The target is Regulator of ribonuclease activity B from Gammaproteobacteria.

Target sequence: MTWPNDADGDVMRRLQNAGFDFSKKYKVDFNIDFDHWPLDKSEVQRILSLYPTAEFINPDEEDRKNGITTGYVLLVFNSEVSYEYVIATQKSLSQEMSVIGGVCESWGVMHG

Starting nanobody, numbered sequentially along its chain: DVQLVESGGGLVHPGGSLRLSCAASGRTYILRNMGWFRQAPGKDREFVAAIRRRGRWTYYADSVQGRFTISRDNDKNSVYLQMNSLKPEDTAVYYCAAEPRRSFYYFELSADYWGRGTQVTVSS

Here is the predicted structure of the unmutated complex.
């Protein structure tokens, strides 16, 4: 398979070289960062209405000591991994969350 | 930088239990995902379990699902693997592994920090 010469295309090439099985479904993590934290009740409710299983991850004491004062929202989807899927999902999540200051620029898979 | 030290390995009979511990030291703040891999003699290293720094999600290889439980204590910078109903095929050196912060991750290949391993032997 061939992918664009960009950061996510580079990831797909690394996965291919490592023998990743693109035909399987995985728990695919998407992390949404916000320009403010905590989220207020209406923001939380907005996210839960779209994604009922969303997990809201607060910074801990060690994070705060190191200048990390915002949390993030974790979404986990069961899906095949493809360039098109991760690009579309990050873009869709970023568009949906932009109205409340959110952006999705991080994703991953724990194991294959 | 970051150092990982495993403990809790040993010899146990089939059906028995062991609890592995992995203590992280150094710049532990940079770690995101942590987990366990294992390697039996003559075989490739394989994924066992992983856990995020925070949140409720845990991840297991199919071969250990339901028997092993991973947990994490961030105050002690430690991760644990409770291994129940052990089988001879669980015999291996178990390695603690950790991944630094990344915008993309695939823990099986992106774990940069590794312990020296602890031997687990399941034998009659």
């Amino acid at each position: 398979m061939t992918w664009p010469n960009d950061a996510d295309g580079d990831v797909m090439r690394r996965l291919q070289n490592a023998g990743f099985d693109f035909s399987k479904k995985y728990k695919v993590d998407f992390n949404i960062d916000f320009d403010h934290w905590p989220l207020d009740k209406s923001e939380v409710q907005r996210i839960l209405s779209l994604y009922p299983t969303a997990e809201f991850i607060n910074p801990d004491e060690e994070d705060r000591k190191n200048g990390i004062t915002t949390g993030y929202v974790l979404l986990v989807f069961n899906s095949e991994v493809s360039y098109e899927y991760v690009i579309a999902t990050q873009k869709s999540l970023s568009q949906e969350m932009s109205v409340i200051g959110g952006v999705c620029e991080s994703w991953g898979v724990m194991h294959g | 930088d970051v150092q990982l030290v495993e403990s809790g390995g040993g010899l146990v009979h089939p059906g028995g239990s062991l609890r592995l511990s992995c203590a992280a030291s150094g710049r532990t703040y940079i770690l995101r995902n942590m987990g366990w891999f294992r390697q039996a003699p003559g075989k490739d290293r394989e994924f066992v379990a992983a856990i995020r720094r925070r949140g409720r999600w845990t991840y297991y290889a199919d071969s250990v699902q339901g028997r092993f439980t991973i947990s994490r204590d961030n105050d002690k910078n430690s991760v644990y693997l409770q291994m129940n109903s052990l089988k001879p095929e669980d015999t291996a050196v178990y390695y603690c592994a950790a991944e630094p912060r990344r915008s993309f991750y695939y823990f099986e290949l992106s774990a940069d920090y590794w312990g020296r391993g602890t031997q687990v032997t399941v034998s009659s």

All structures and outcomes described here are computed predictions, not measurements.

What happens when the binder's asparagine 33 goes to alanine and serine 103 to lysine? The modelled interaction gets stronger, and this pair enters the baseline. In CDR1, Ala33 rests against target Met110, as asparagine did. In CDR3, Lys103 keeps serine's backbone hydrogen bonds to target Ser106 and Trp107. Elsewhere, binder Tyr105 gains a hydrogen bond to target Asn31, while binder Tyr59 loses one to target Asp29. Neither swap can be credited alone.

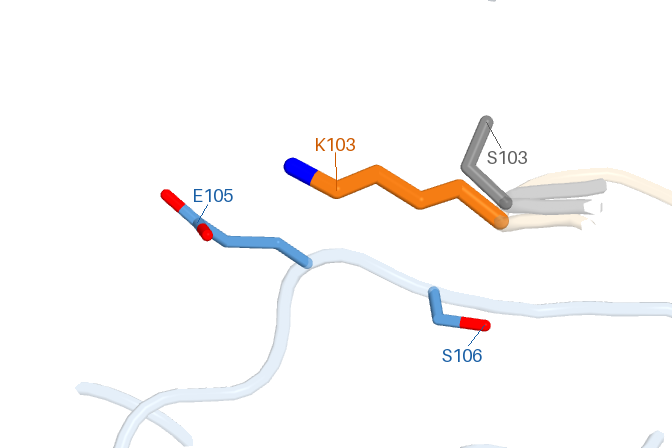
Serine 103 to lysine, with the old side chain gray, the new one orange, and target Glu105 and Ser106 blue. Dashes in these pictures mark polar contacts in a single prediction; some don't hold up in repeat predictions, and the text doesn't count them.

How does phenylalanine 104 to isoleucine fare in CDR3? It is a predicted loss. The ring lies against target Val11 and Trp107, whereas isoleucine only grazes Ala7 and Trp107. Neighbouring binder Tyr105 also loses contact with target Asn31 and Met110. A broad aromatic face probably covers this patch better than a short, branched chain.

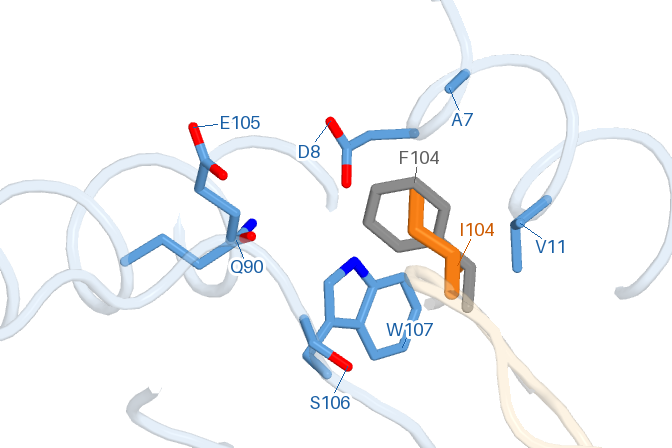
Phenylalanine 104 to isoleucine, near target Ala7, Val11 and Trp107.

What about the binder's lysine 103 to leucine? The swap is predicted to be very harmful, and the binder can no longer be placed reliably. Lysine's hydrogen bonds to target Ser106 and Trp107 use its backbone, so they do not explain this. Since serine and lysine both fit, the site may prefer a polar side chain.

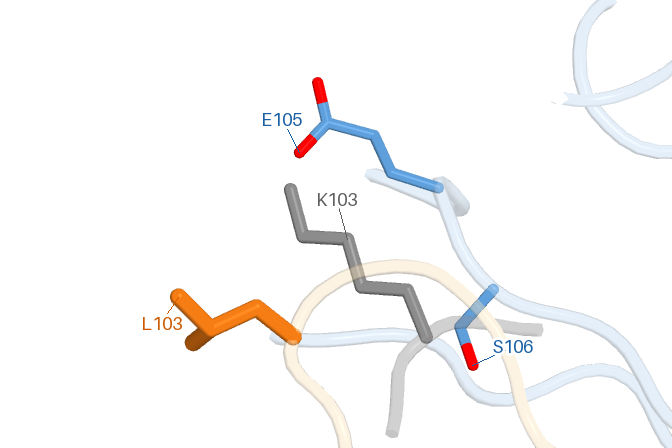
Lysine 103 to leucine, laid onto the earlier design's pose beside target Glu105 and Ser106.

What follows from changing the binder's tyrosine 59 to phenylalanine and tyrosine 105 to leucine? A large predicted loss follows, with no trustworthy model of the complex. In the baseline, Tyr59 touches target Met110 and His111. Tyr105 hydrogen bonds to target Asp29 and Asn31 and lies along Trp107, Gly108 and Met110. Losing its ring and hydroxyl is a plausible cause, but the trial does not separate the swaps.

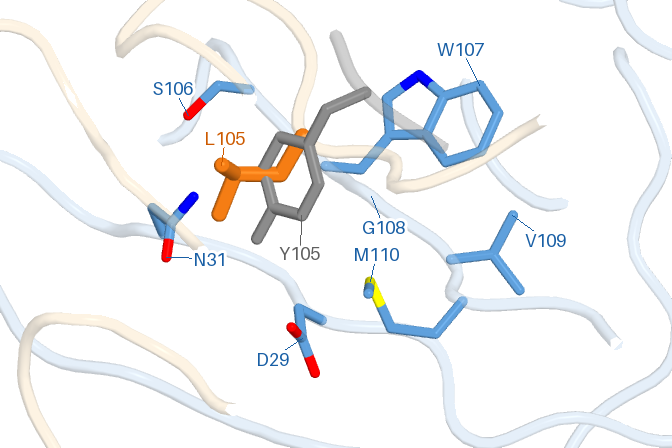
Tyrosine 105 to leucine, among target Asp29, Asn31, Trp107 and Met110.

In CDR2, what does arginine 52 to isoleucine do? The modelled interaction gets much stronger, making this the new baseline. Arginine's salt bridge to target Asp29 and hydrogen bonds to Asn31 and Tyr72 disappear, while isoleucine keeps the contacts with Leu74 and Met110. A compact hydrophobic group may suit those nonpolar neighbours better, since stripping water from a charge can cost more than its bonds repay.

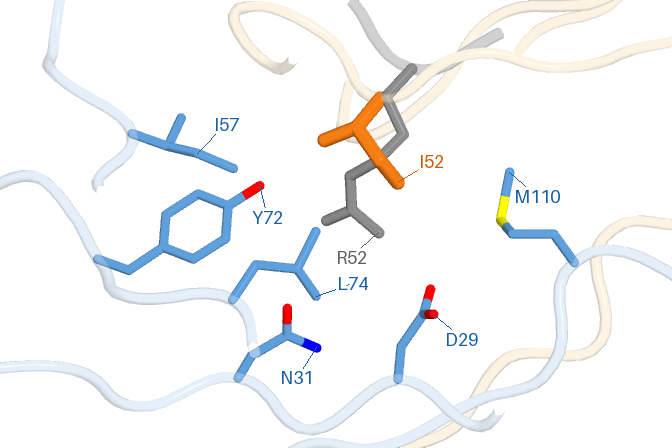
Arginine 52 to isoleucine, with target Asp29, Asn31, Tyr72, Leu74 and Met110.

And isoleucine 52 to valine, at the same position? The predicted loss is large. Valine, one carbon smaller, no longer reaches target Leu74 and only brushes Met110, and binder Glu108 loses its backbone hydrogen bond to that methionine. Hydrophobic character apparently needs enough length to fill the space.

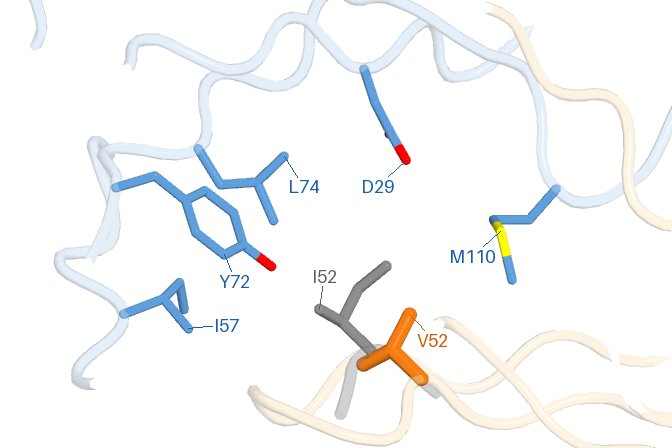
Isoleucine 52 to valine, beside target Leu74 and Met110.

What is the effect of leucine 109 to tryptophan in CDR3? It is predicted to be severely harmful. Leucine sits against target Ala18, while the variant has no dependable placement from which to read contacts. The much larger indole ring may not fit beside this target helix.

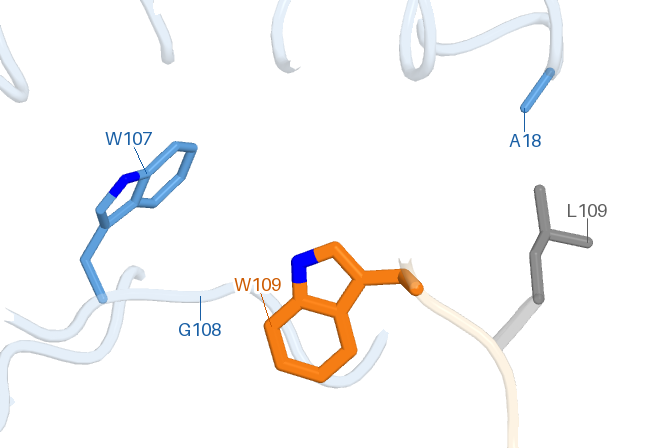
Leucine 109 to tryptophan, laid onto the earlier design's pose near target Ala18, Trp107 and Gly108.

How does the binder respond to tyrosine 59 to lysine in CDR2? The modelled interaction gets far weaker, and its geometry becomes uncertain. In the current baseline, the tyrosine leans on target Lys27 and Met110 and hydrogen bonds to Asp29. Lysine could in principle pair with that aspartate, but it removes the ring and may be repelled by target Lys27.

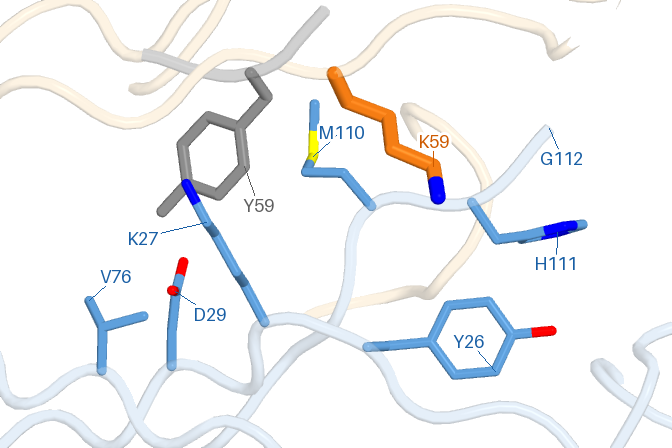
Tyrosine 59 to lysine, with target Lys27, Asp29 and Met110.

What comes of alanine 50 to serine, also in CDR2? This small swap brings a large predicted loss, leaving no reliable arrangement of the partners. Alanine only skims target Met110, so its contacts explain little. One possibility is that a hydroxyl is poorly accommodated next to the nonpolar methionine.

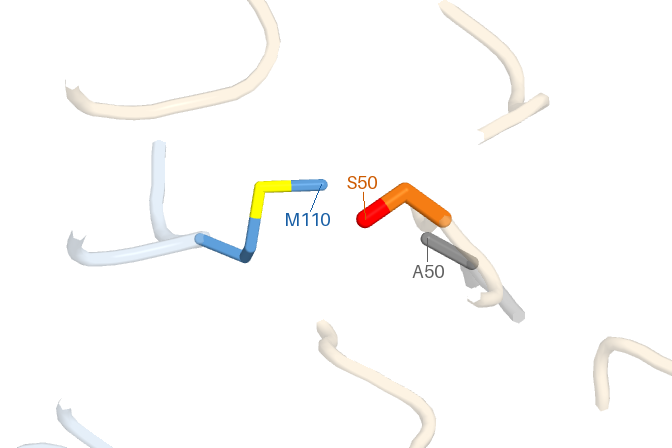
Alanine 50 to serine, next to target Met110.

In CDR3, what does tyrosine 106 to valine do? It gives a large predicted gain and joins the baseline. Valine keeps tyrosine's contacts with target Leu15 and Val109 but gives up Phe20. Binder Ala50 now settles against target Met110, and binder Lys103 forms a salt bridge with target Glu105. Binder Phe104 trades target Val11 for Glu105. The smaller side chain may let the loop seat more comfortably.

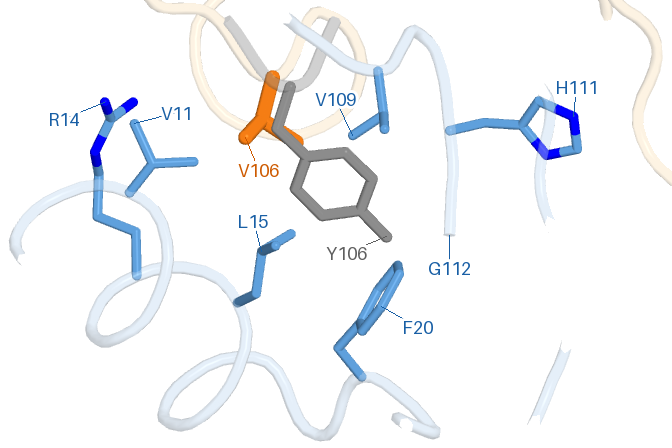
Tyrosine 106 to valine, among target Leu15, Phe20 and Val109.

What if the binder's alanine 33 returns to asparagine? The reversal is predicted to be very harmful. Alanine contacts target Met110, and with asparagine the complex cannot be modelled with confidence. Asparagine did touch that methionine in the starting design, so its effect seems to depend on the other swaps, which may leave less room for a larger, polar group.

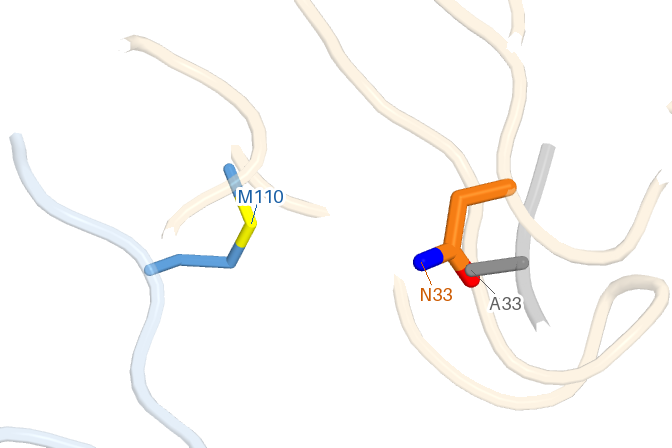
Alanine 33 to asparagine, beside target Met110.

How does tyrosine 29 to asparagine fare in CDR1? The modelled interaction gets weaker. Tyrosine spans target Glu62, Asn66 and Ile68. Asparagine stays against Glu62, adds Asp63 and hydrogen bonds to Asn66, but loses Ile68. An added hydrogen bond apparently does not make up for the ring's reach and nonpolar surface.

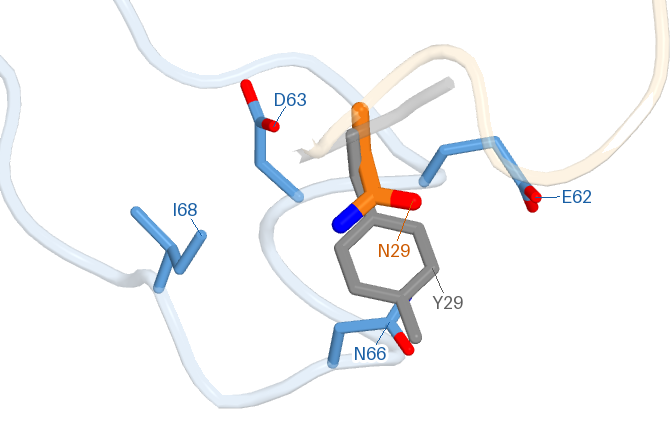
Tyrosine 29 to asparagine, with target Glu62, Asp63, Asn66 and Ile68.

What happens with the binder's glycine 55 to serine and phenylalanine 104 to arginine together? The pair is predicted to be harmless but no real help, so the baseline stands. In CDR2, glycine's faint contacts with target Glu55 and Ile57 give way to a serine hydrogen bond to Glu55. Arg104 keeps the ring's contacts with target Ala7 and Trp107, exchanges Glu105 and Ser106 for Val11, and forms a salt bridge with Asp8. Salt bridges also appear from binder Arg56 to target Glu55 and from binder Arg101 to target Asp33.

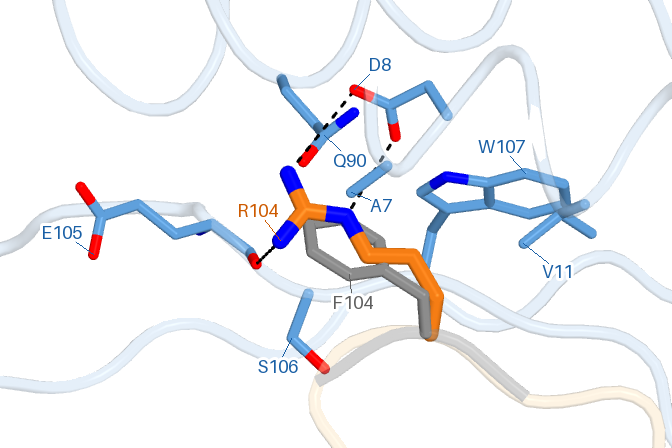
Phenylalanine 104 to arginine in the paired trial, near target Ala7, Asp8, Val11 and Trp107.

What does phenylalanine 104 to arginine do alone? The result is a predicted loss. Arginine again pairs with target Asp8 and touches Ala7, Val11 and Trp107, and here it hydrogen bonds to the backbone of target Glu105. As with isoleucine, the likely lesson is that this site prefers the aromatic ring, even with a salt bridge on offer.

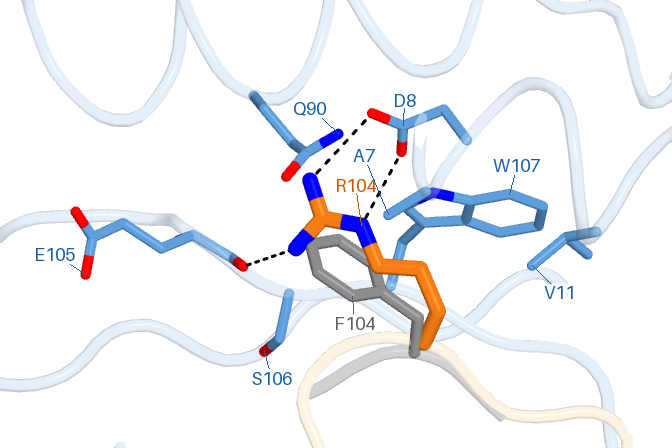
Phenylalanine 104 to arginine alone, with target Asp8, Glu105 and Trp107.

And the binder's glycine 55 to serine alone? The modelled interaction is about unchanged, and the swap is not kept. Serine again hydrogen bonds to target Glu55, while binder Ala50 loses its contact with target Met110. Serine thus seems to offset Arg104 without helping by itself, perhaps through the extra salt bridges seen with the pair.

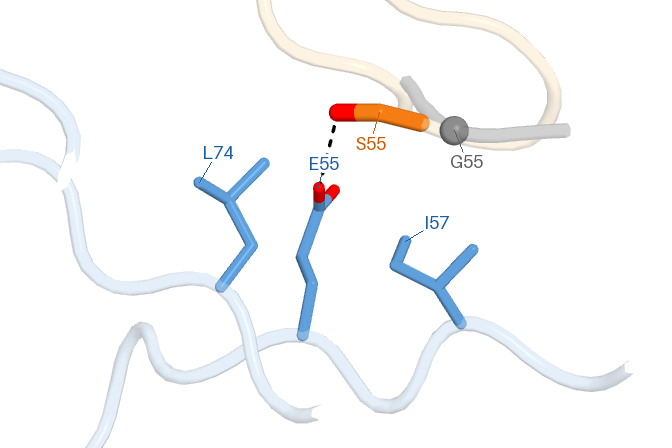
Glycine 55 to serine, beside target Glu55, Ile57 and Leu74.

What is the effect of arginine 54 to leucine in CDR2? It is predicted to be harmless, with no clear gain, and the baseline keeps arginine. That residue forms a salt bridge with target Asp63, hydrogen bonds to the backbone of Asn58 and touches Asp60. Leucine instead rests on target Pro59 and Asp60. The polar bonds may be worth little here, or the new nonpolar contact may compensate.

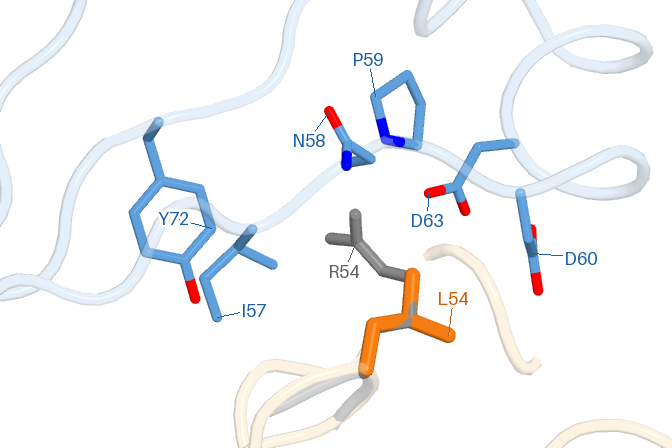
Arginine 54 to leucine, near target Asn58, Pro59, Asp60 and Asp63.

The best design overall carries asparagine 33 to alanine, arginine 52 to isoleucine, serine 103 to lysine and tyrosine 106 to valine. Its modelled interaction is much stronger than the starting design's, and its interface is predicted with confidence.

Final sequence: DVQLVESGGGLVHPGGSLRLSCAASGRTYILRAMGWFRQAPGKDREFVAAIIRRGRWTYYADSVQGRFTISRDNDKNSVYLQMNSLKPEDTAVYYCAAEPRRKFYVFELSADYWGRGTQVTVSS

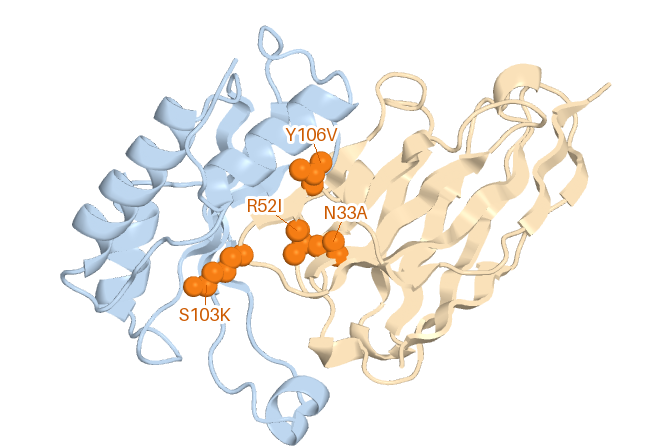
The final complex, with the target pale blue, the binder pale orange and the side chains that differ from the start as orange spheres.

The predictions favor a binder whose CDR3 pairs backbone to backbone with target Trp107, Val109 and Met110, through binder positions 103, 105, 107 and 108. Along that stretch they favor a polar residue at 103, where lysine can reach target Glu105, an aromatic ring at 104 and a compact valine at 106. Binder Tyr105 supplies hydrogen bonds to target Asp29 and Asn31, though it is never changed alone.

Around target Met110 and Leu74, the preference is for closely fitted nonpolar side chains: alanine at binder positions 33 and 50, and isoleucine at 52. Tyrosine is favored at binder positions 29 and 59, while 54 and 55 tolerate the swaps tried. The predictions argue against adding polarity at 33 or 50, a charged or shorter chain at 52, lysine at 59, leucine at 103 and tryptophan at 109, and against trading a well-seated ring simply for a new hydrogen bond or salt bridge.